# Fitting a nanobody to the loops and strands of YkuD

A surface rich in glycine and proline poses an awkward chemical problem: it offers few side chains to grip, so a binder must make use of exposed backbone and shallow nonpolar patches. This site on the putative L,D-transpeptidase YkuD, from Bacillota, combined such a loop with aromatic rings, asparagines and positively charged residues.

The target sequence, possibly a single domain of the protein: MYLSPYIYSFLPLLRSPASYSITINVAARQLTLFKDGKVFKSYPVAVGKPSTPTPRGNFTIINKAVNPGGPFGARWLGLSKKGYGIHGTNNPSSIGKAVSNGCIRLHNPNVIELYNLVPIGTPVRIV

The starting binder, a 119-residue nanobody: QLQLVESGGGLVQPGGSLRLSCEASGFTFSDLPFGWYRQAPGKQRELVAFINFRGSTEYADSVKGRFTISRDNAKNTVYLQMNSLRPEDTAIYYCAAYDLGSPTFQIYWGKGTPVTVSS

Folding the sequences together gives this model.
Amino acid sequence: MYLSPYIYSFLPLLRSPASYSITINVAARQLTLFKDGKVFKSYPVAVGKPSTPTPRGNFTIINKAVNPGGPFGARWLGLSKKGYGIHGTNNPSSIGKAVSNGCIRLHNPNVIELYNLVPIGTPVRIV
Amino acid sequence: QLQLVESGGGLVQPGGSLRLSCEASGFTFSDLPFGWYRQAPGKQRELVAFINFRGSTEYADSVKGRFTISRDNAKNTVYLQMNSLRPEDTAIYYCAAYDLGSPTFQIYWGKGTPVTVSS
């Protein structure tokens, strides 16, 4: 099998995609976005109320939607934990509080930014 | 395939009550959140009530204390109990199911059931 010298000429032009991960600190009501292992952005969030708590653990983003409808605001990023997601809100006064039905809410501009940055498969750790 | 069929709409006097039903078919009913929406003539469709898979609820401010969303997983049915009805509640009411766990996020809609509250 032979490899073209033009294929090797293309290798310096290819860059690895940025590696993103998300950590959500429920007690602090804060989402931290890591890019290539370093803190990149941090957002205030709403989390689940005590009777409907946000699940702890390690998850991944499994789907994404623009303008999902319902109470989900501008964007939806679904977690590998069934029924849970990171999404926008039509009630921005809820941000920073433990008031949701278990999902993680962001202000709509913030969830739009997060949506545009992170791909499906992005790790999400919730502590 | 999720299918939603609403019933229970009709004509009612102000101060009256109606109970809307939304029968869903599909094996994943217990995993899905549901919403009731309404659309009055000349207005945009608005969320009225929402219930998640664990039974936790949210309501529009205009209906708090008067409307109750509930679910019966054994009957694959979502309900909207509407009490103390007002003429401004006149609308077509739609059931919605949220398929949050599939690779392609989708909202499924029923055909709607009309509610008229006569003044």

Residues are numbered sequentially along each chain, not by an antibody scheme. All structures and binding outcomes here were computed, not measured. Each candidate was made from the current lead, meaning the best design so far, which at first was the starting nanobody.

## 1. Y98K and L100Y

The Y98K, L100Y candidate was predicted to lose much of its affinity. In the lead's CDR3, Tyr98 lay against target Gly70 and Phe72, and Leu100 against target Phe72, Trp76 and Gly83. Added charge or bulk may have disturbed this nonpolar patch, but no reliable complex emerged to show how. Neither edit was kept.

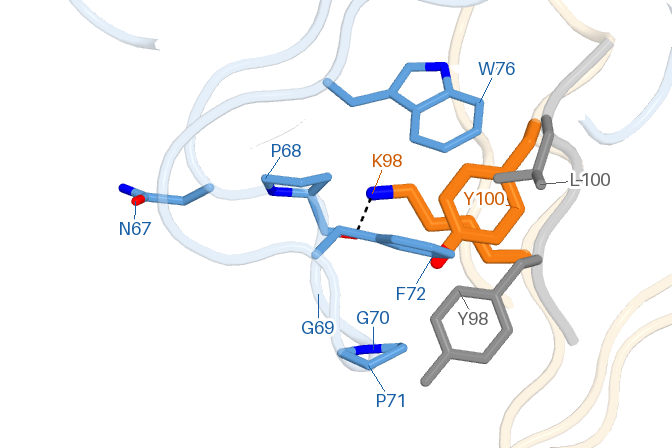
L100Y and Y98K near target Gly70, Phe72 and Trp76, with old side chains gray, new ones orange and target residues blue. Dashes in these pictures mark polar contacts in a single prediction; the text counts only contacts that most of the models share.

## 2. S56P and S102R

For S56P with S102R, binding was expected to be far weaker than the current lead's. Binder Ser56 had hydrogen-bonded to target Asn101, and the backbone of binder Ser102 to target Asn63. Proline removes a hydroxyl and restricts the backbone, so it may have distorted CDR2. The candidate could not be placed with confidence and was dropped.

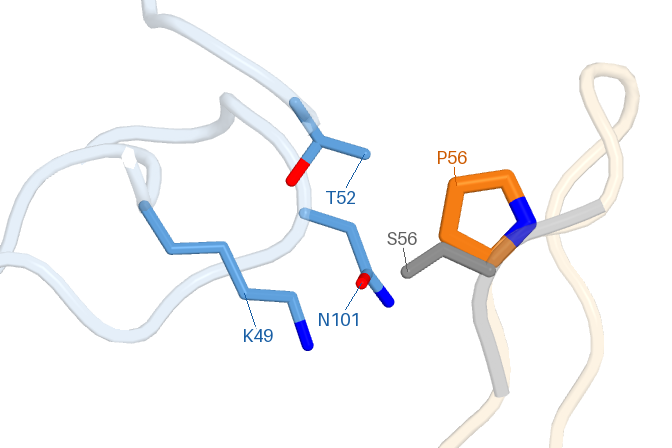
S56P beside target Lys49, Thr52 and Asn101.

## 3. D31E and R54F

When D31E and R54F went into the binder, predicted affinity fell, and the lead stood. Glu31 preserved the salt bridge to target Lys82. Phe54 rested against target Thr52 and Tyr84 but could not make arginine's hydrogen bond to Tyr84. That loss seemed the likelier cause, although the edits were not separated.

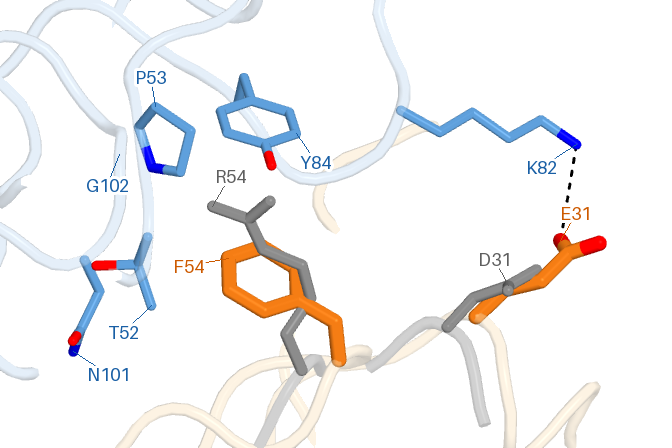
R54F and D31E with target Thr52, Lys82 and Tyr84.

## 4. E58H and L100S

Adding E58H and L100S made modelled binding far weaker, and both were discarded. Binder Glu58 had formed a salt bridge with target Arg105 and a hydrogen bond with target Asn101. Histidine lacks that negative charge, while serine offers little of leucine's surface to target Phe72 and Trp76. Either could have mattered, as the new binding geometry was uncertain.

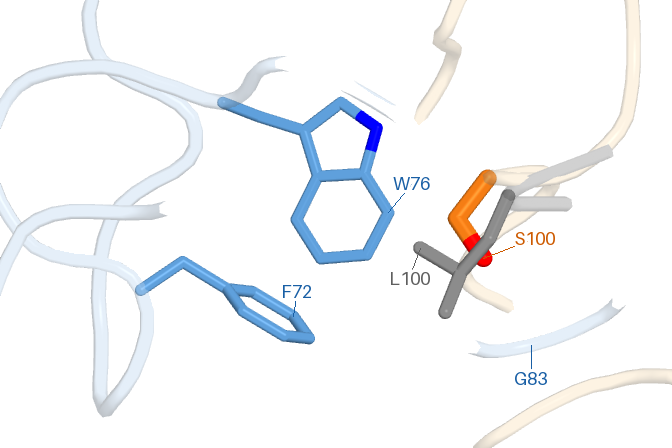
L100S next to target Phe72, Trp76 and Gly83.

## 5. F50S and T57H

The F50S, T57H candidate was computed to lose affinity and was set aside. Binder Phe50 had covered target Pro71 and Phe72, whereas binder Thr57 only grazed target Asn101. Aromatic rings sit well against proline, so removing one was a plausible cost, though there was no dependable structure to confirm it.

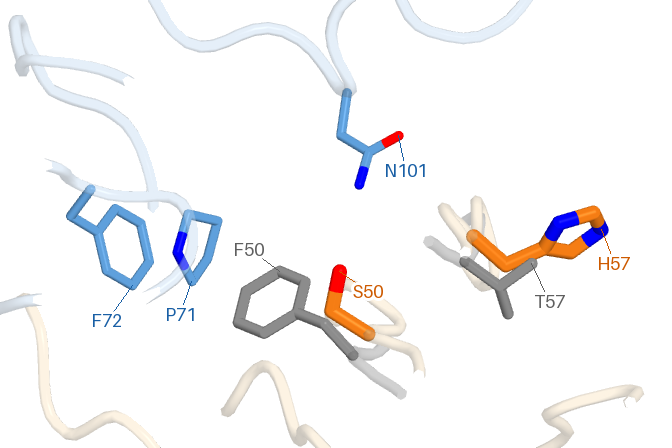
F50S and T57H with target Pro71, Phe72 and Asn101.

## 6. S56D and I107R

With S56D and I107R, binding was expected to be stronger, and this candidate became the lead. Asp56 stayed against target Asn101 but gave up serine's hydrogen bond. Binder Ile107 had hardly reached target Pro68, whereas the longer Arg107 donated a hydrogen bond to its backbone. The gain could have come from either edit.

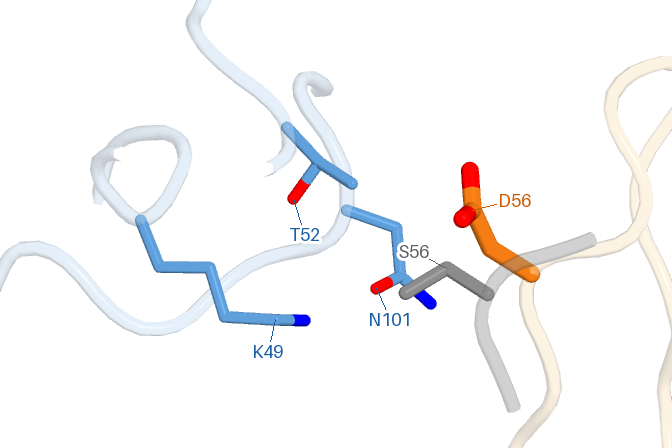
S56D beside target Lys49, Thr52 and Asn101.

## 7. G101P and R107H

On introducing G101P and R107H, predicted affinity fell sharply, so the lead was unchanged. His107 lost the hydrogen bond to the backbone of target Pro68. Binder Pro101 only brushed target Asn63, much as glycine had. Proline may have strained CDR3 between binder residues 100 and 102, whose backbones bonded to that asparagine, but the contacts alone did not explain so large a drop.

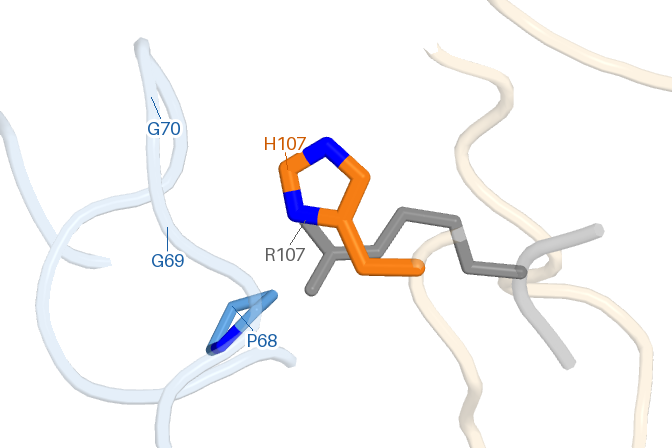
R107H near target Pro68, Gly69 and Gly70.

## 8. R54N and Y98K

Adding R54N and Y98K was predicted to weaken binding greatly. In the current lead, Arg54 hydrogen-bonded to target Tyr84 and the backbone of target Asn101. Binder Tyr98 lay on target Gly70 and Phe72 and bonded to the Gly70 backbone. Asparagine's shorter reach and lysine's lack of a ring may both have hurt. The candidate had no trustworthy pose and went no further.

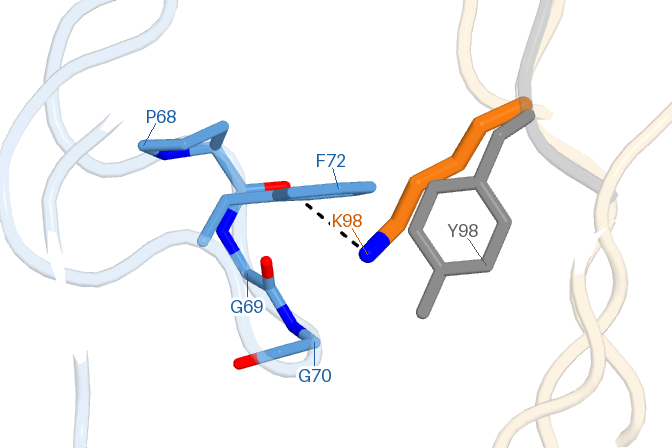
Y98K with target Pro68, Gly69, Gly70 and Phe72.

## 9. P33D and L100T

The P33D, L100T candidate was predicted to gain affinity and took over as lead. Asp33 lightly touched target Phe72, where proline had made no lasting contact. Thr100 let go of target Gly83 but kept the backbone bond to target Asn63 and the packing on target Phe72 and Trp76, presumably through its methyl group.

Elsewhere, binder Phe53, Arg54 and Glu58 gained contacts with target Lys82, Tyr84 and Asn101, respectively, while Glu58 left target Pro71 and binder Tyr98 left target Gly70. This suggested that the whole interface had settled differently.

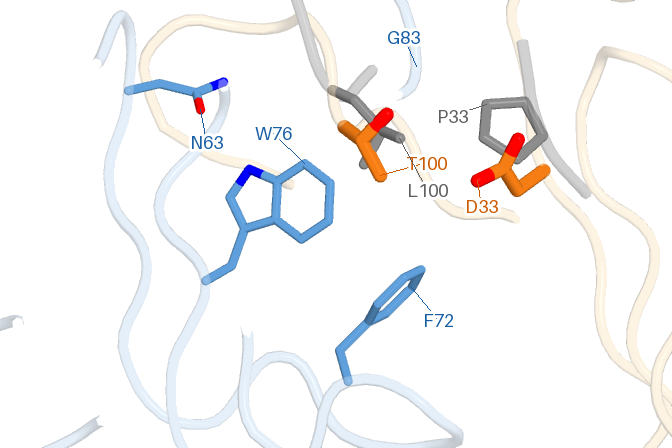
L100T and P33D near target Asn63, Phe72 and Trp76.

## 10. F53L and R107S

For F53L with R107S, expected binding was far stronger than the current lead's, and both edits were carried forward. Leu53 packed against target Lys82 and Gly83, as phenylalanine had. Binder Arg107 by now only skimmed the target loop from Asn67 to Gly70, and Ser107 made no sustained contact.

Binder Arg54 gained a hydrogen bond to the backbone of target Gly83. Binder Glu58 traded target Asn101 for Pro71, and binder Tyr98 traded target Phe72 for Gly69. The smaller side chains may have helped by giving other residues room to fit.

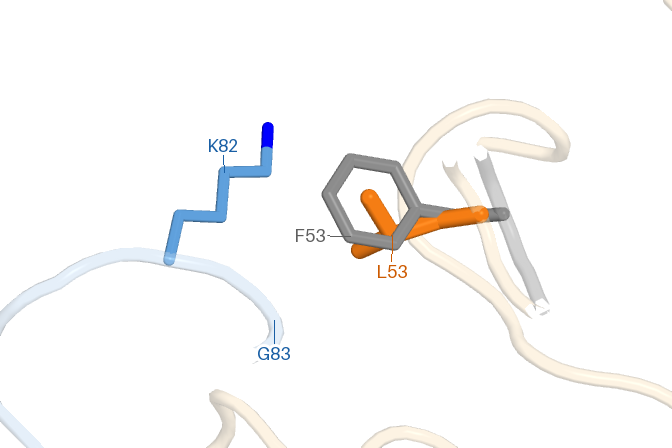
F53L beside target Lys82 and Gly83.

## 11. F50V and D56T

When F50V and D56T were introduced, computed affinity fell, and neither was retained. Thr56 matched aspartate's contacts with target Thr52 and Asn101, though without the charge. Val50 reached target Pro71 but no longer Phe72. Binder Tyr98 picked up that ring, while binder Glu58 lost Pro71. As with F50S, the result suggested that position 50 benefited from a large side chain.

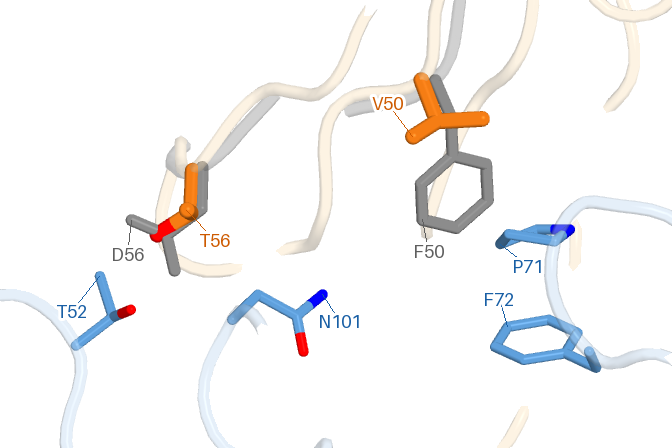
D56T and F50V with target Thr52, Pro71, Phe72 and Asn101.

## 12. L53F and T100I

Adding L53F and T100I made predicted binding weaker, leaving the lead in place. Phe53 still met target Lys82 and Gly83, and Ile100 added packing on Gly83, but binder Arg54 lost its hydrogen bond to that glycine's backbone. Extra bulk around Gly83 may have displaced the arginine, so that more nonpolar contact came at the price of a polar one.

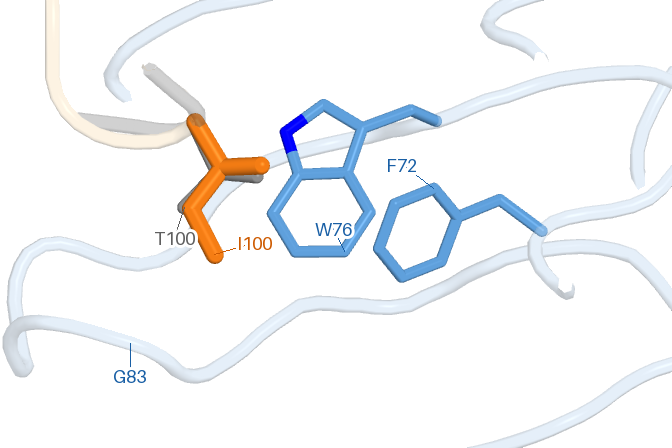
T100I next to target Phe72, Trp76 and Gly83.

## 13. N52G and Y98N

The N52G, Y98N candidate was predicted to suffer a large loss of affinity and was rejected. Binder Asn52 had only a marginal contact to lose. Binder Tyr98, however, had lain along target Gly69 and Gly70 and bonded to the Gly70 backbone, whereas Asn98 merely brushed target Pro68 and Phe72.

Although binder Asp56 gained a hydrogen bond to target Asn101, binder Leu53 and Thr100 lost packing on target Lys82 and Phe72, and binder Arg54 lost its bond to target Tyr84. A flat ring can lie close against glycines, and removing it may have loosened the wider interface, as might a more flexible CDR2.

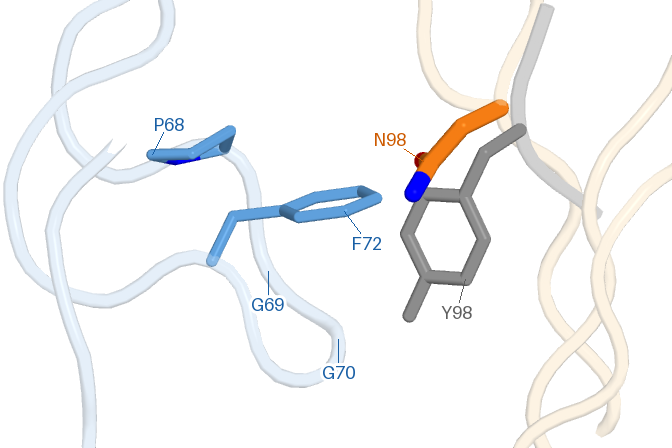
Y98N with target Pro68, Gly69, Gly70 and Phe72.

## 14. G101N and S102Y

For G101N with S102Y, binding was expected to be weaker, and the lead stayed. The binder's new Asn101 hydrogen-bonded to the backbone of target Gly83, and Tyr102 kept the backbone bond to target Asn63. These contacts did not account for the decline, though losing glycine's flexibility was one possibility.

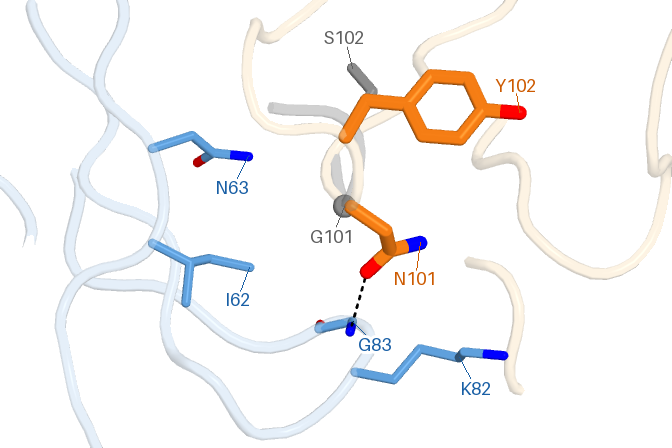
G101N and S102Y near target Ile62, Asn63, Lys82 and Gly83.

## 15. D33A and S102A

With D33A and S102A in the binder, predicted affinity roughly held, and the lead was not replaced. Ala33 gave up a faint contact with target Phe72. Ala102 still bonded to target Asn63, since that interaction used the binder's backbone. Neither the carboxylate nor the hydroxyl appeared essential.

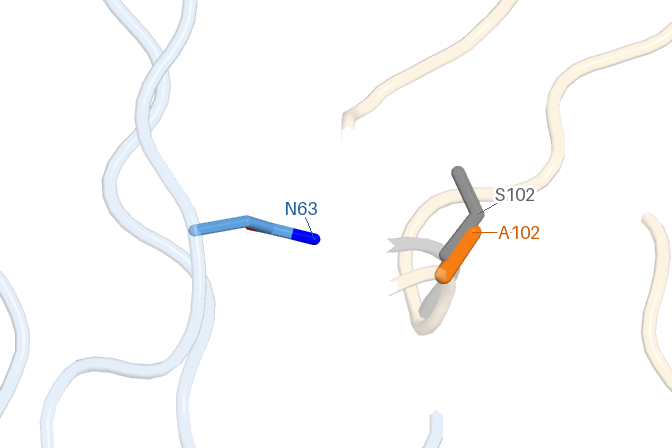
S102A beside target Asn63.

## 16. R54Q and Y98K

Adding R54Q and Y98K made modelled binding much weaker, so neither was adopted. Binder Arg54 had linked target Gly83, Tyr84 and Asn101 through hydrogen bonds, which the shorter, neutral glutamine probably could not reproduce. Lysine again removed the ring lying on the target's glycines. The complex was too uncertain to apportion the loss.

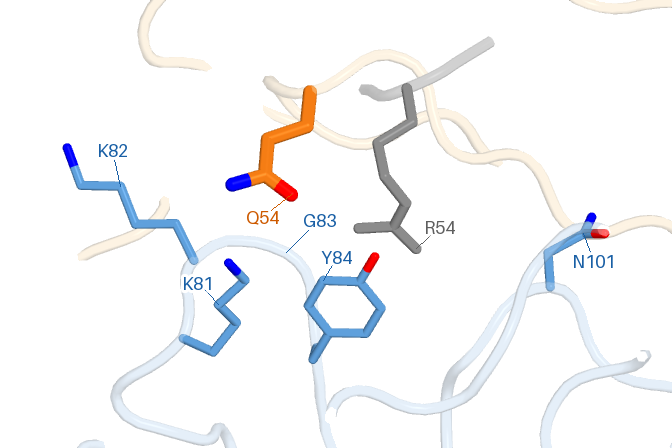
R54Q among target Lys82, Gly83, Tyr84 and Asn101.

## 17. N52D and Y98T

The N52D, Y98T candidate was predicted to lose affinity and was not kept. Binder Asp52 stayed at the fringe of target Asn101, like asparagine before it. Thr98 made no persistent contact, and new packing of binder Phe50 on target Gly70 apparently did not make up for the missing tyrosine.

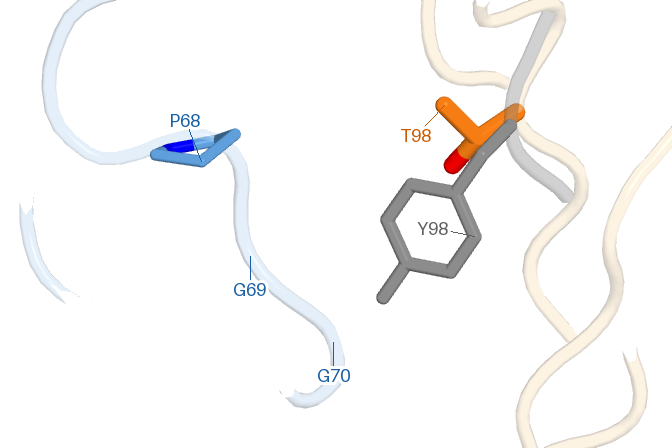
Y98T near target Pro68, Gly69 and Gly70.

## The best design

Candidate 10 was the best overall, with far stronger predicted binding than the starting nanobody. It carried P33D, F53L, S56D, L100T and I107S, the last reached by way of arginine.

Its sequence: QLQLVESGGGLVQPGGSLRLSCEASGFTFSDLDFGWYRQAPGKQRELVAFINLRGDTEYADSVKGRFTISRDNAKNTVYLQMNSLRPEDTAIYYCAAYDTGSPTFQSYWGKGTPVTVSS

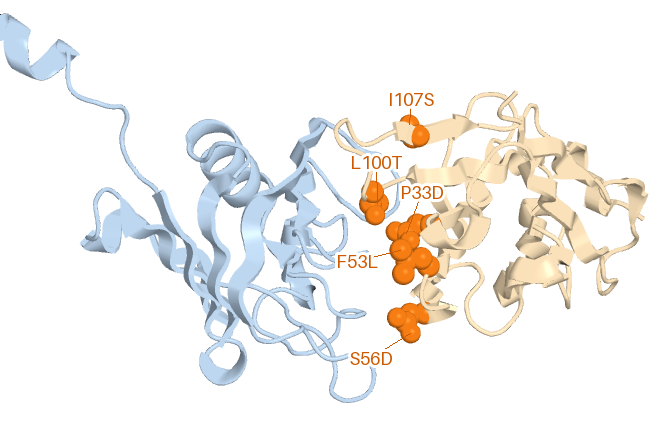
The whole final complex, with the target pale blue, the binder pale orange and side chains that differ from the start as orange spheres.

## What this target wants from a binder

Because edits came in pairs, preferences at single positions remained inferences. The predictions favored aromatic rings against the target's glycine and proline loop: binder Tyr98 on Gly69 and Gly70, and binder Phe50 on Pro71 and Phe72. They also favored a long hydrogen-bond donor, binder Arg54, reaching target Gly83, Tyr84 and Asn101. Every candidate that replaced one of these three fared worse.

Binder Tyr37, Leu47 and Phe105 also met that loop but were never varied. Binder Asp31 supplied a negative charge for target Lys82, Asp56 of the binder sat against target Thr52 and Asn101, and the binder's backbone at 100 and 102 held target Asn63.

Around these contacts, the predictions favored modest side chains on the binder: leucine at 53, threonine at 100 and serine at 107, with alanine tolerated at 33 and 102. They disfavored designs that added bulk near target Gly83, put proline at binder position 56, replaced binder Gly101, or took the rings away from the target's loop.